# Minibinder design against a DUF35 domain protein

The target was a DUF35 domain-containing protein from Thermoprotei.

Target sequence: MVRVQVCRRCGRINLPFKYRCKCGSREFDYIEMNIEGTLVATTKIFITPKGYPSPLLVGLVDAGNLKLLVRLEEEAPVGNVIEVVQADGGVLVGRPKKLVTDGS

Starting 75-residue binder: SEDDIEDLKDQFKQFSEMFENMEYEEDDSPAKAEIYLPDGTVIKVVGPSKNKENIFKILKIIHKPFASVIRELNQ

Here is the predicted structure of the unmutated complex.
């Protein structure tokens, strides 16, 4: 679940949050929604802060009218489907979806 | 759209702010970042083994190809 801004006037979904919507409105609702998209670019960063695993994984997720920068929980190739969640502090985190279902 | 480019810029700014005031271990590795693009291109960023100024430089380097990917998606 990700907390997103929805414009009351035009219905545009905004992330990051905006002070004023593209349509000019300042009236918003805030909802939690499931966000899923396609990983269209990734980066491995080998200079990492203390307390973070190396490499730091960053991805660009195409979720339709949202293009989201996320930290990836695990390595995934470009083209994978990514579930986007929100961690503490509002950081976006991408989880690669596993396609294999245990068919017991 | 140009809204997607502005949103990406804001997201990179927020991402960079996460790393302010953090401590880093020194790393003598020659490769500092690898960028994987949808056409199969891999960009390797190689630089000196120093500190948080290098991560900000790397984030700036990452921003441009990510913006280009968004522009291609919008075609």
């Amino acid at each position: 679940m990700v907390r997103v801004q929805v414009c009351r006037r035009c219905g545009r979904i905004n992330l990051p949050f905006k002070y004023r919507c593209k349509c000019g409105s300042r009236e918003f609702d805030y909802i939690e929604m499931n966000i899923e998209g396609t990983l269209v670019a990734t980066t491995k960063i080998f200079i990492t802060p203390k307390g973070y695993p190396s490499p730091l994984l960053v991805g660009l997720v195409d979720a339709g009218n949202l293009k989201l920068l996320v930290r990836l929980e695990e390595e995934a190739p470009v083209g994978n489907v990514i579930e986007v969640v929100q961690a503490d502090g509002g950081v976006l985190v991408g989880r690669p979806k596993k396609l294999v279902t245990d068919g017991s | 759209s140009e809204d997607d480019i502005e949103d990406l810029k804001d997201q990179f700014k927020q991402f960079s702010e996460m790393f302010e005031n953090m401590e880093y271990e020194e790393d003598d590795s020659p490769a500092k970042a690898e960028i994987y693009l949808p056409d199969g291109t891999v960009i390797k960023v190689v630089g000196p083994s120093k500190n948080k100024e290098n991560i900000f430089k790397i984030l700036k380097i990452i921003h441009k190809p990510f913006a280009s990917v968004i522009r291609e998606l919008n075609q």

The site comprised the target's V40–F46 strand, the I47–Y52 loop, a hydrophobic face formed by L56, V58, L60 and L69, and a basic rim including K18, K22 and K67. The binder paired its first strand with the target strand and laid two helices alongside. Every structure and outcome here was computed, and none was measured.

Each variant was built on the incumbent, the best design up to that point.

1. Y to F at position 24 with L to M at 73 was neither a gain nor a loss in predicted binding. Binder loop residue 24 still lay against target I47, T48 and P49, suggesting that its hydroxyl was dispensable. M73, on the second helix, kept leucine's contacts.

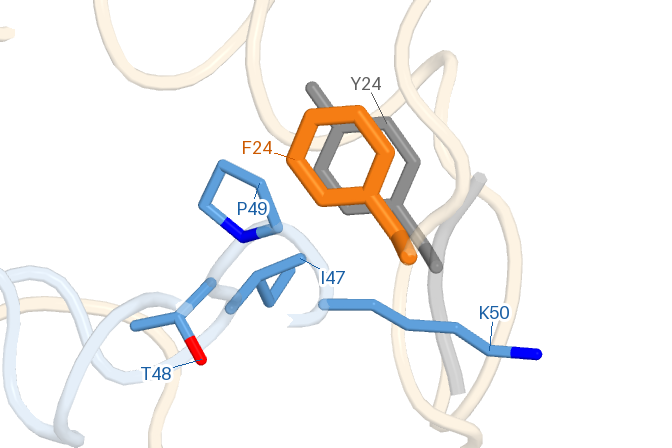
Y to F at position 24 beside target I47–K50, with the old side chain gray, the new one orange and target residues blue. Here and below, any dashes link polar atoms that lie close in one sampled model; the text goes by what most predictions agree on, which may be fewer bonds.

2. For E to Q at position 23 with D to F at 27, the computed outcome was a wash. In the binder loop, Q23 lost the salt bridge and packing with target K50 but kept the backbone hydrogen bond, while F27 reached target I47. These changes may have been minor or may have cancelled.

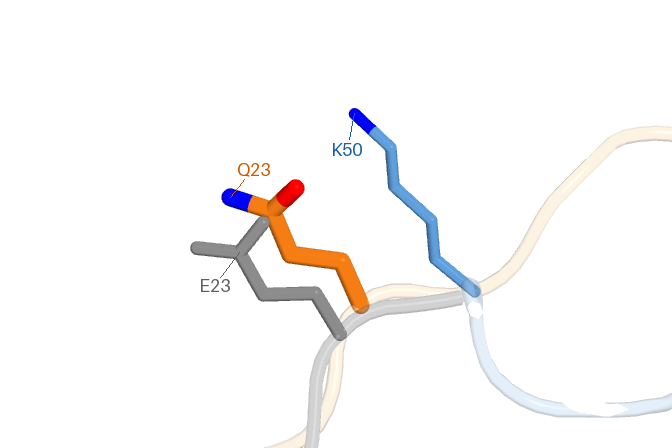
E to Q at position 23 beside target K50.

3. According to the prediction, Q to R at position 14 with E to D at 34 left the binder no better or worse at holding the target. Residue 14, on the first helix, still only grazed target P16. The shorter D34 lost contact with target F46 but preserved the strand's backbone bond to target K44.

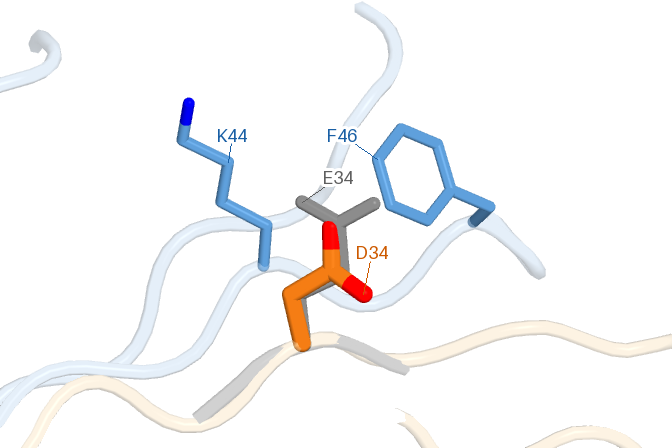
E to D at position 34 beside target K44 and F46.

4. The variant with L to R at position 8 and Y to Q at 24 was dropped, with far weaker predicted binding. The pose shifted, and Q24 no longer held target I47–P49. R8, on the first helix, met the hydrophobic target L69. Either the lost ring or the poorly placed charge could have been responsible.

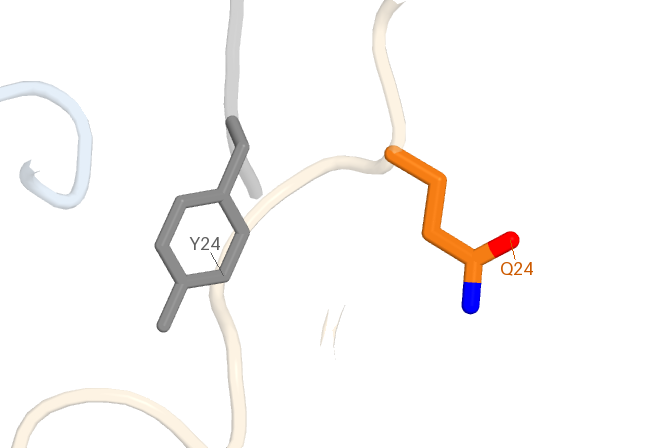
Y to Q at position 24, with the old binder overlaid on the new pose and no target residue near enough to draw.

5. The binder bearing Y to A at position 36 and N to Q at 54 was predicted to stick about as well as the incumbent. A36 gave up packing on target T42 and K44 but kept its backbone bond to T42, and Q54 left target I47. Neither original side chain appeared essential.

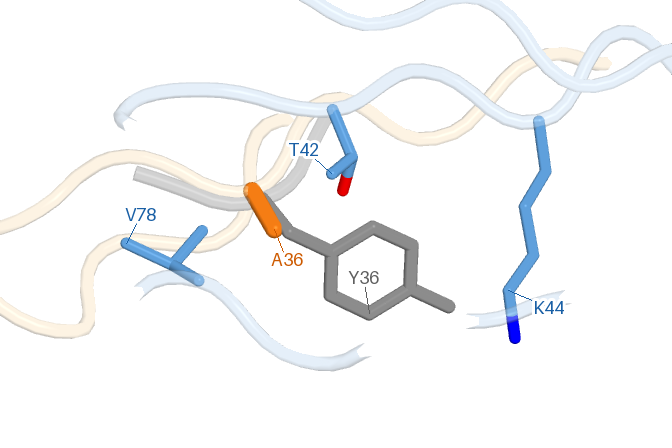
Y to A at position 36 beside target T42, K44 and V78.

6. D to F at position 7 with F to N at 66 was a large step backward in predicted binding. The complex could not be placed with confidence, leaving no new contacts to read. Binder D7 had formed a salt bridge with target K18, and binder F66 had covered target A41, T42, L60 and L69. Removing either could have been costly.

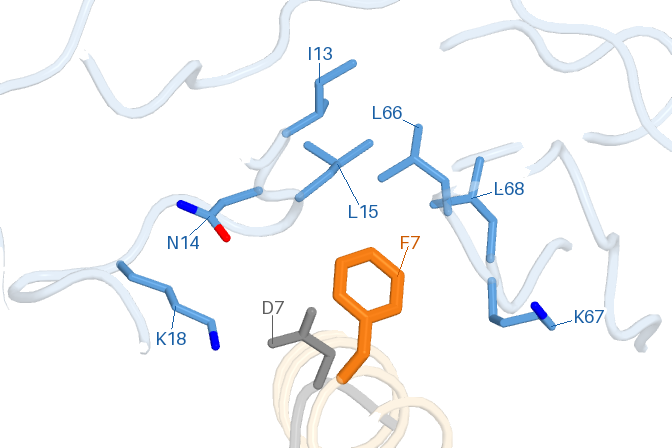
D to F at position 7 amid target residues including L15, K18 and K67.

7. For Y to F at position 24 with I to F at 55, the computed outcome was a gain, and this became the incumbent. On the second helix, I55 had touched only target I45, whereas F55 spanned I45, I47 and L56. F24 retained target T48 and P49 but lost I47. Since F24 had brought no gain in variant 1, the larger hydrophobic side chain at 55 was the likelier cause, though it was never tested alone.

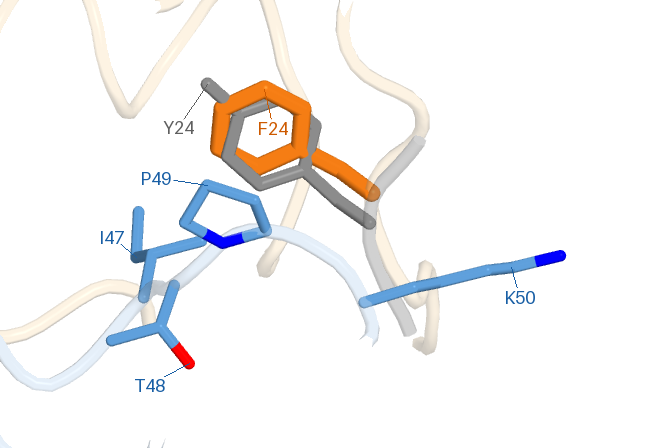
Y to F at position 24 beside target I47–K50.

8. According to the prediction, E to D at position 34 with K to L at 50 made no real difference to binding. D34 again kept its backbone bond and lost target F46. In the binder loop, L50 rested on target I47 as lysine had, so that contact apparently needed no charge.

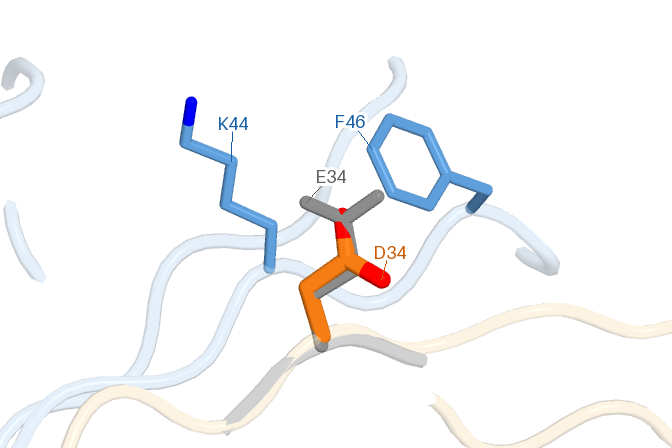
E to D at position 34 beside target K44 and F46.

9. The variant with E to L at position 23 and Y to Q at 36 showed no predicted gain or loss. L23 gave up the salt bridge to target K50, and Q36 the packing on target T42 and K44. Both kept their backbone bonds, which seemed to matter more than their side chains.

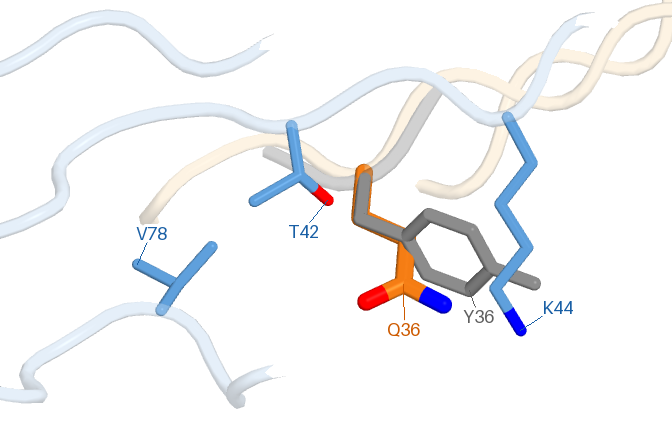
Y to Q at position 36 beside target T42, K44 and V78.

10. The binder bearing E to R at position 34 and N to L at 51 was predicted to stick far worse than the incumbent. No reliable pose emerged. Arginine may have been repelled by target K44, or replacing N51, which had only brushed target I47, may have disturbed the binder's loop.

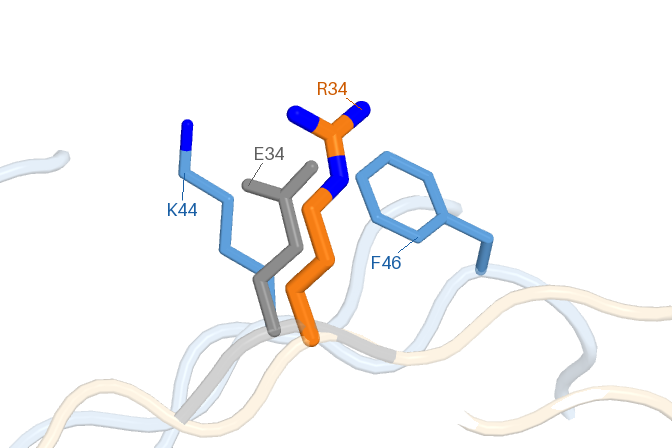
E to R at position 34 beside target K44 and F46.

11. F to A at position 19 with F to R at 55 was a large setback in predicted binding. Binder F19 had covered target P49, Y52 and L56, adjoining the patch under binder F55. Neither replacement made a stable contact, suggesting that a methyl group and a charged chain were poor substitutes for two rings on this nonpolar surface.

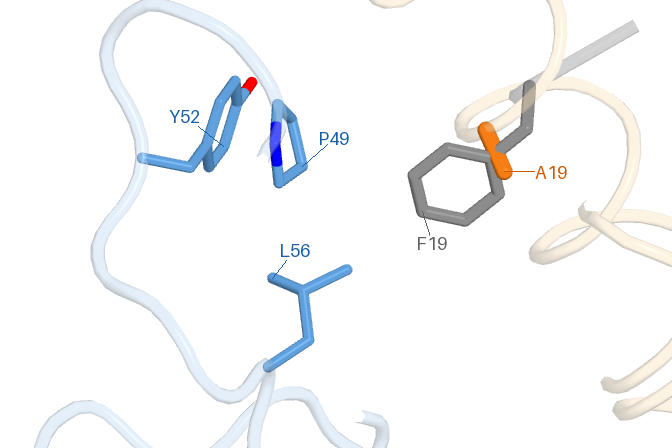
F to A at position 19 beside target P49, Y52 and L56.

12. For F to Y at position 15 with Y to L at 36, the computed outcome was a loss. Y15, on the first helix, stayed on target V58 and L69 and added hydrogen bonds to the backbone of target V70 and R71. L36 kept its backbone bond but traded packing on target T42 and K44 for V78. The contacts did not explain the loss, although burying a hydroxyl can cost more than its bonds repay.

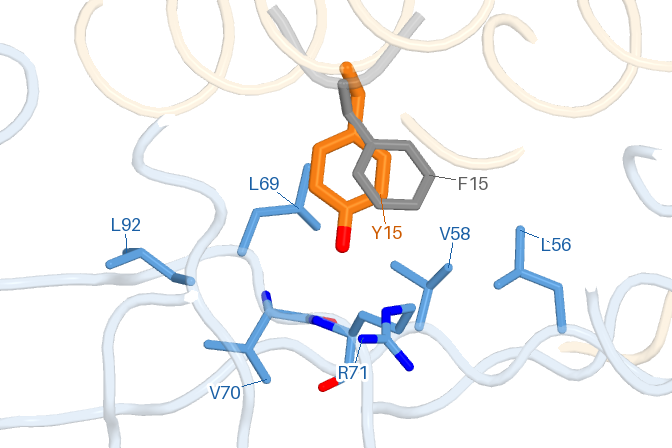
F to Y at position 15 among target L56, V58, L69, V70, R71 and L92.

13. According to the prediction, F to R at position 66 with I to V at 70 made the binder far worse at holding the target. The pose shifted, and both second-helix positions lost their hold on the patch around target L60. As in variant 6, a polar residue at 66 accompanied a large loss, suggesting a need for hydrophobic bulk there.

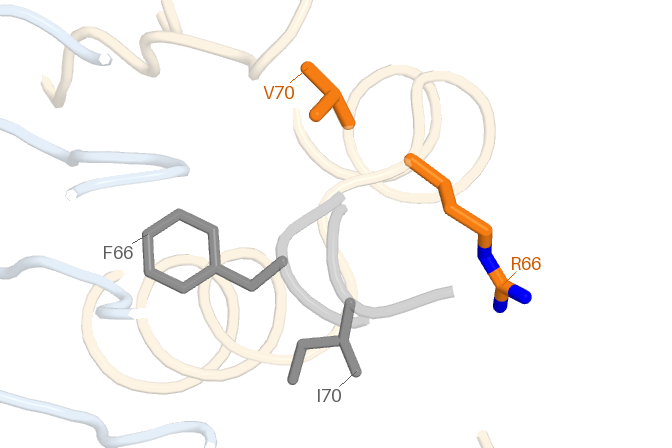
F to R at position 66 and I to V at 70, with the old binder overlaid on the new pose and no target residue near enough to draw.

14. The variant with K to M at position 50 and F to Y at 66 came out level in predicted binding. M50 stayed on target I47. Y66 preserved all of phenylalanine's packing and added hydrogen bonds to target T43, so the ring appeared to matter more than the extra bonds.

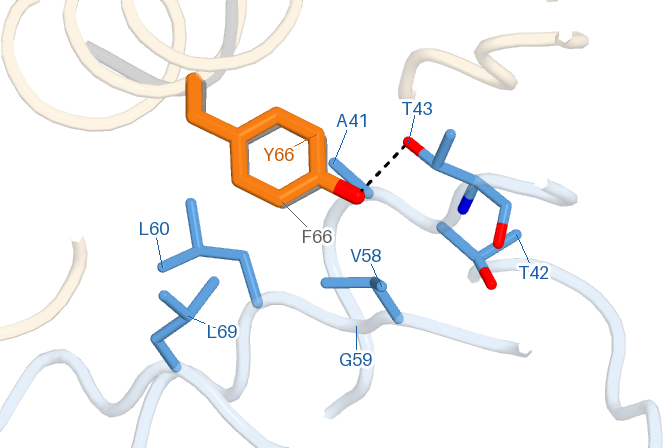
F to Y at position 66 among target A41–T43, V58–L60 and L69.

15. The binder bearing V to L at position 69 and I to M at 70 was predicted to stick worse than the incumbent. Binder L69 kept target V40 but lost L60, while M70 retained target L60 and K67. The salt bridge from binder D4 to target K67 also disappeared. The original β-branched pair may have fitted more snugly.

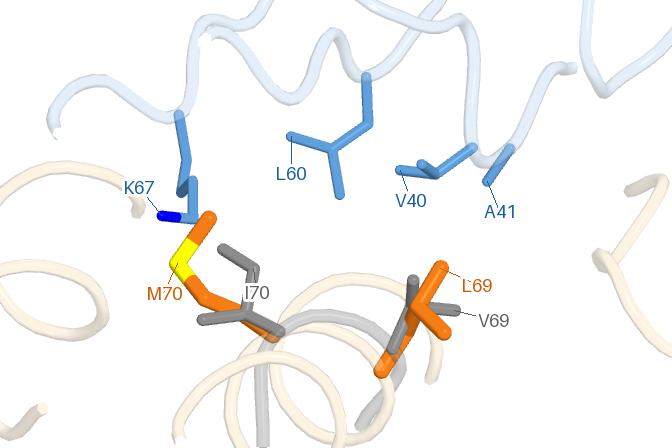
V to L at position 69 and I to M at 70 beside target V40, A41, L60 and K67.

16. M to F at position 22 with E to W at 34 neither raised nor lowered predicted binding. F22 sat on target P49 and Y52, and W34 kept the backbone bond to target K44 and the packing on F46. The added bulk reached no new partners.

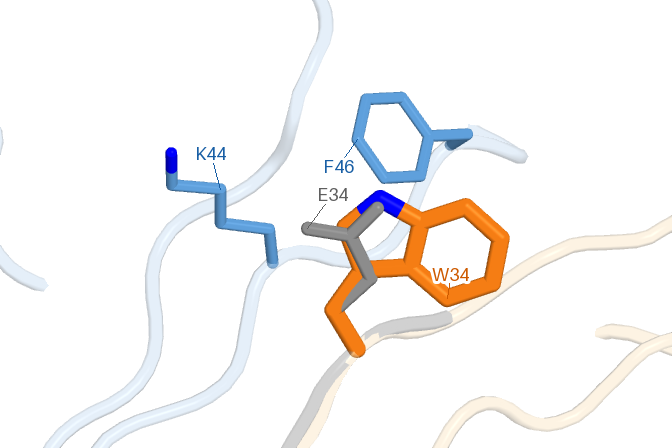
E to W at position 34 beside target K44 and F46.

17. For Y to Q at position 36 with F to M at 55, the computed outcome was a loss. Q36 kept its backbone bond and touched target V78. M55 held target I45 and I47 but fell short of L56. Because Q36 had been tolerated in variant 9, losing the ring at 55 was the more plausible cause.

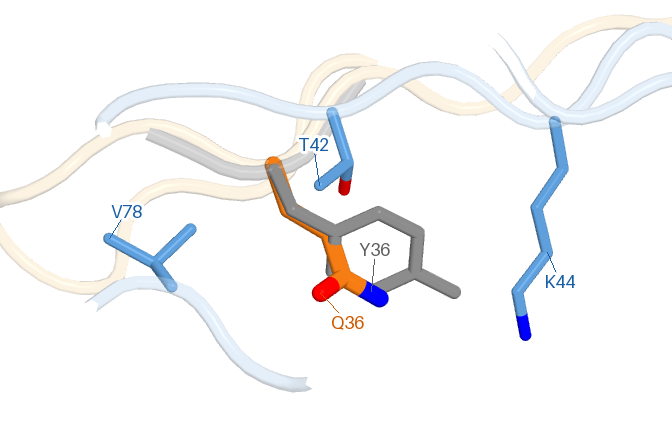
Y to Q at position 36 beside target T42, K44 and V78.

18. According to the prediction, D to E at position 10 with I to V at 62 made the binder better at holding the target, and it became the incumbent. On the first helix, the longer E10 packed against target P16, which aspartate had only skimmed. On the second, V62 kept target T43 and released I45. Extra reach or eased crowding might have helped, but the two were not separated.

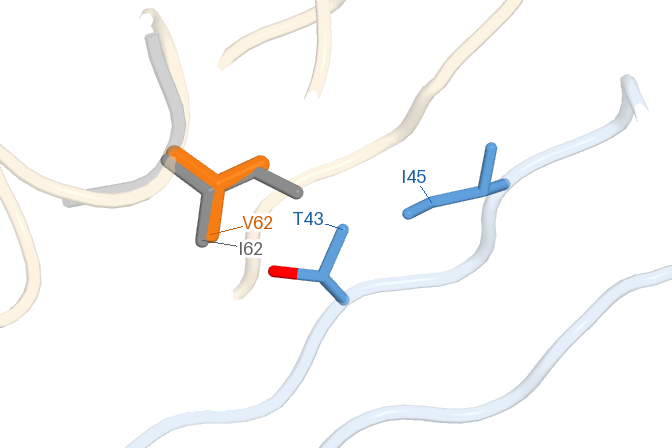
I to V at position 62 beside target T43 and I45.

The best design overall was variant 18, which carried E10, F24, F55 and V62. It had a confidently modelled interface and far better predicted binding than the start.

Final sequence: SEDDIEDLKEQFKQFSEMFENMEFEEDDSPAKAEIYLPDGTVIKVVGPSKNKENFFKILKIVHKPFASVIRELNQ

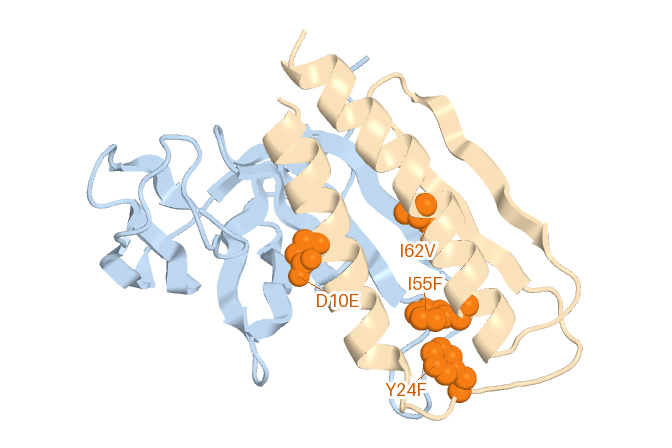
The final complex, with the target pale blue, the binder pale orange and side chains that differ from the start as orange spheres.

All substitutions came in pairs, so preferences at single positions remained inferences. The predictions favored a backbone-paired strand flanked by hydrophobic packing. On the binder, that meant F55 across target I45, I47 and L56, rings at 19 and 24 against the target's P49 loop, and F or Y at 66 over target A41, T42, L60 and L69. They also favored retaining F15, V69 and I70, and adopting E10 with V62. Acidic residues at 3, 4 and 7 complemented the basic rim, though their individual value was not established.

Binder positions 23, 34 and 36 supplied backbone bonds and tolerated varied side chains, and added hydroxyl hydrogen bonds brought no predicted gain. The changes to avoid were small, polar or charged replacements for the interface rings at 19, 24, 55 and 66 and, less certainly, arginine at 8 or 34.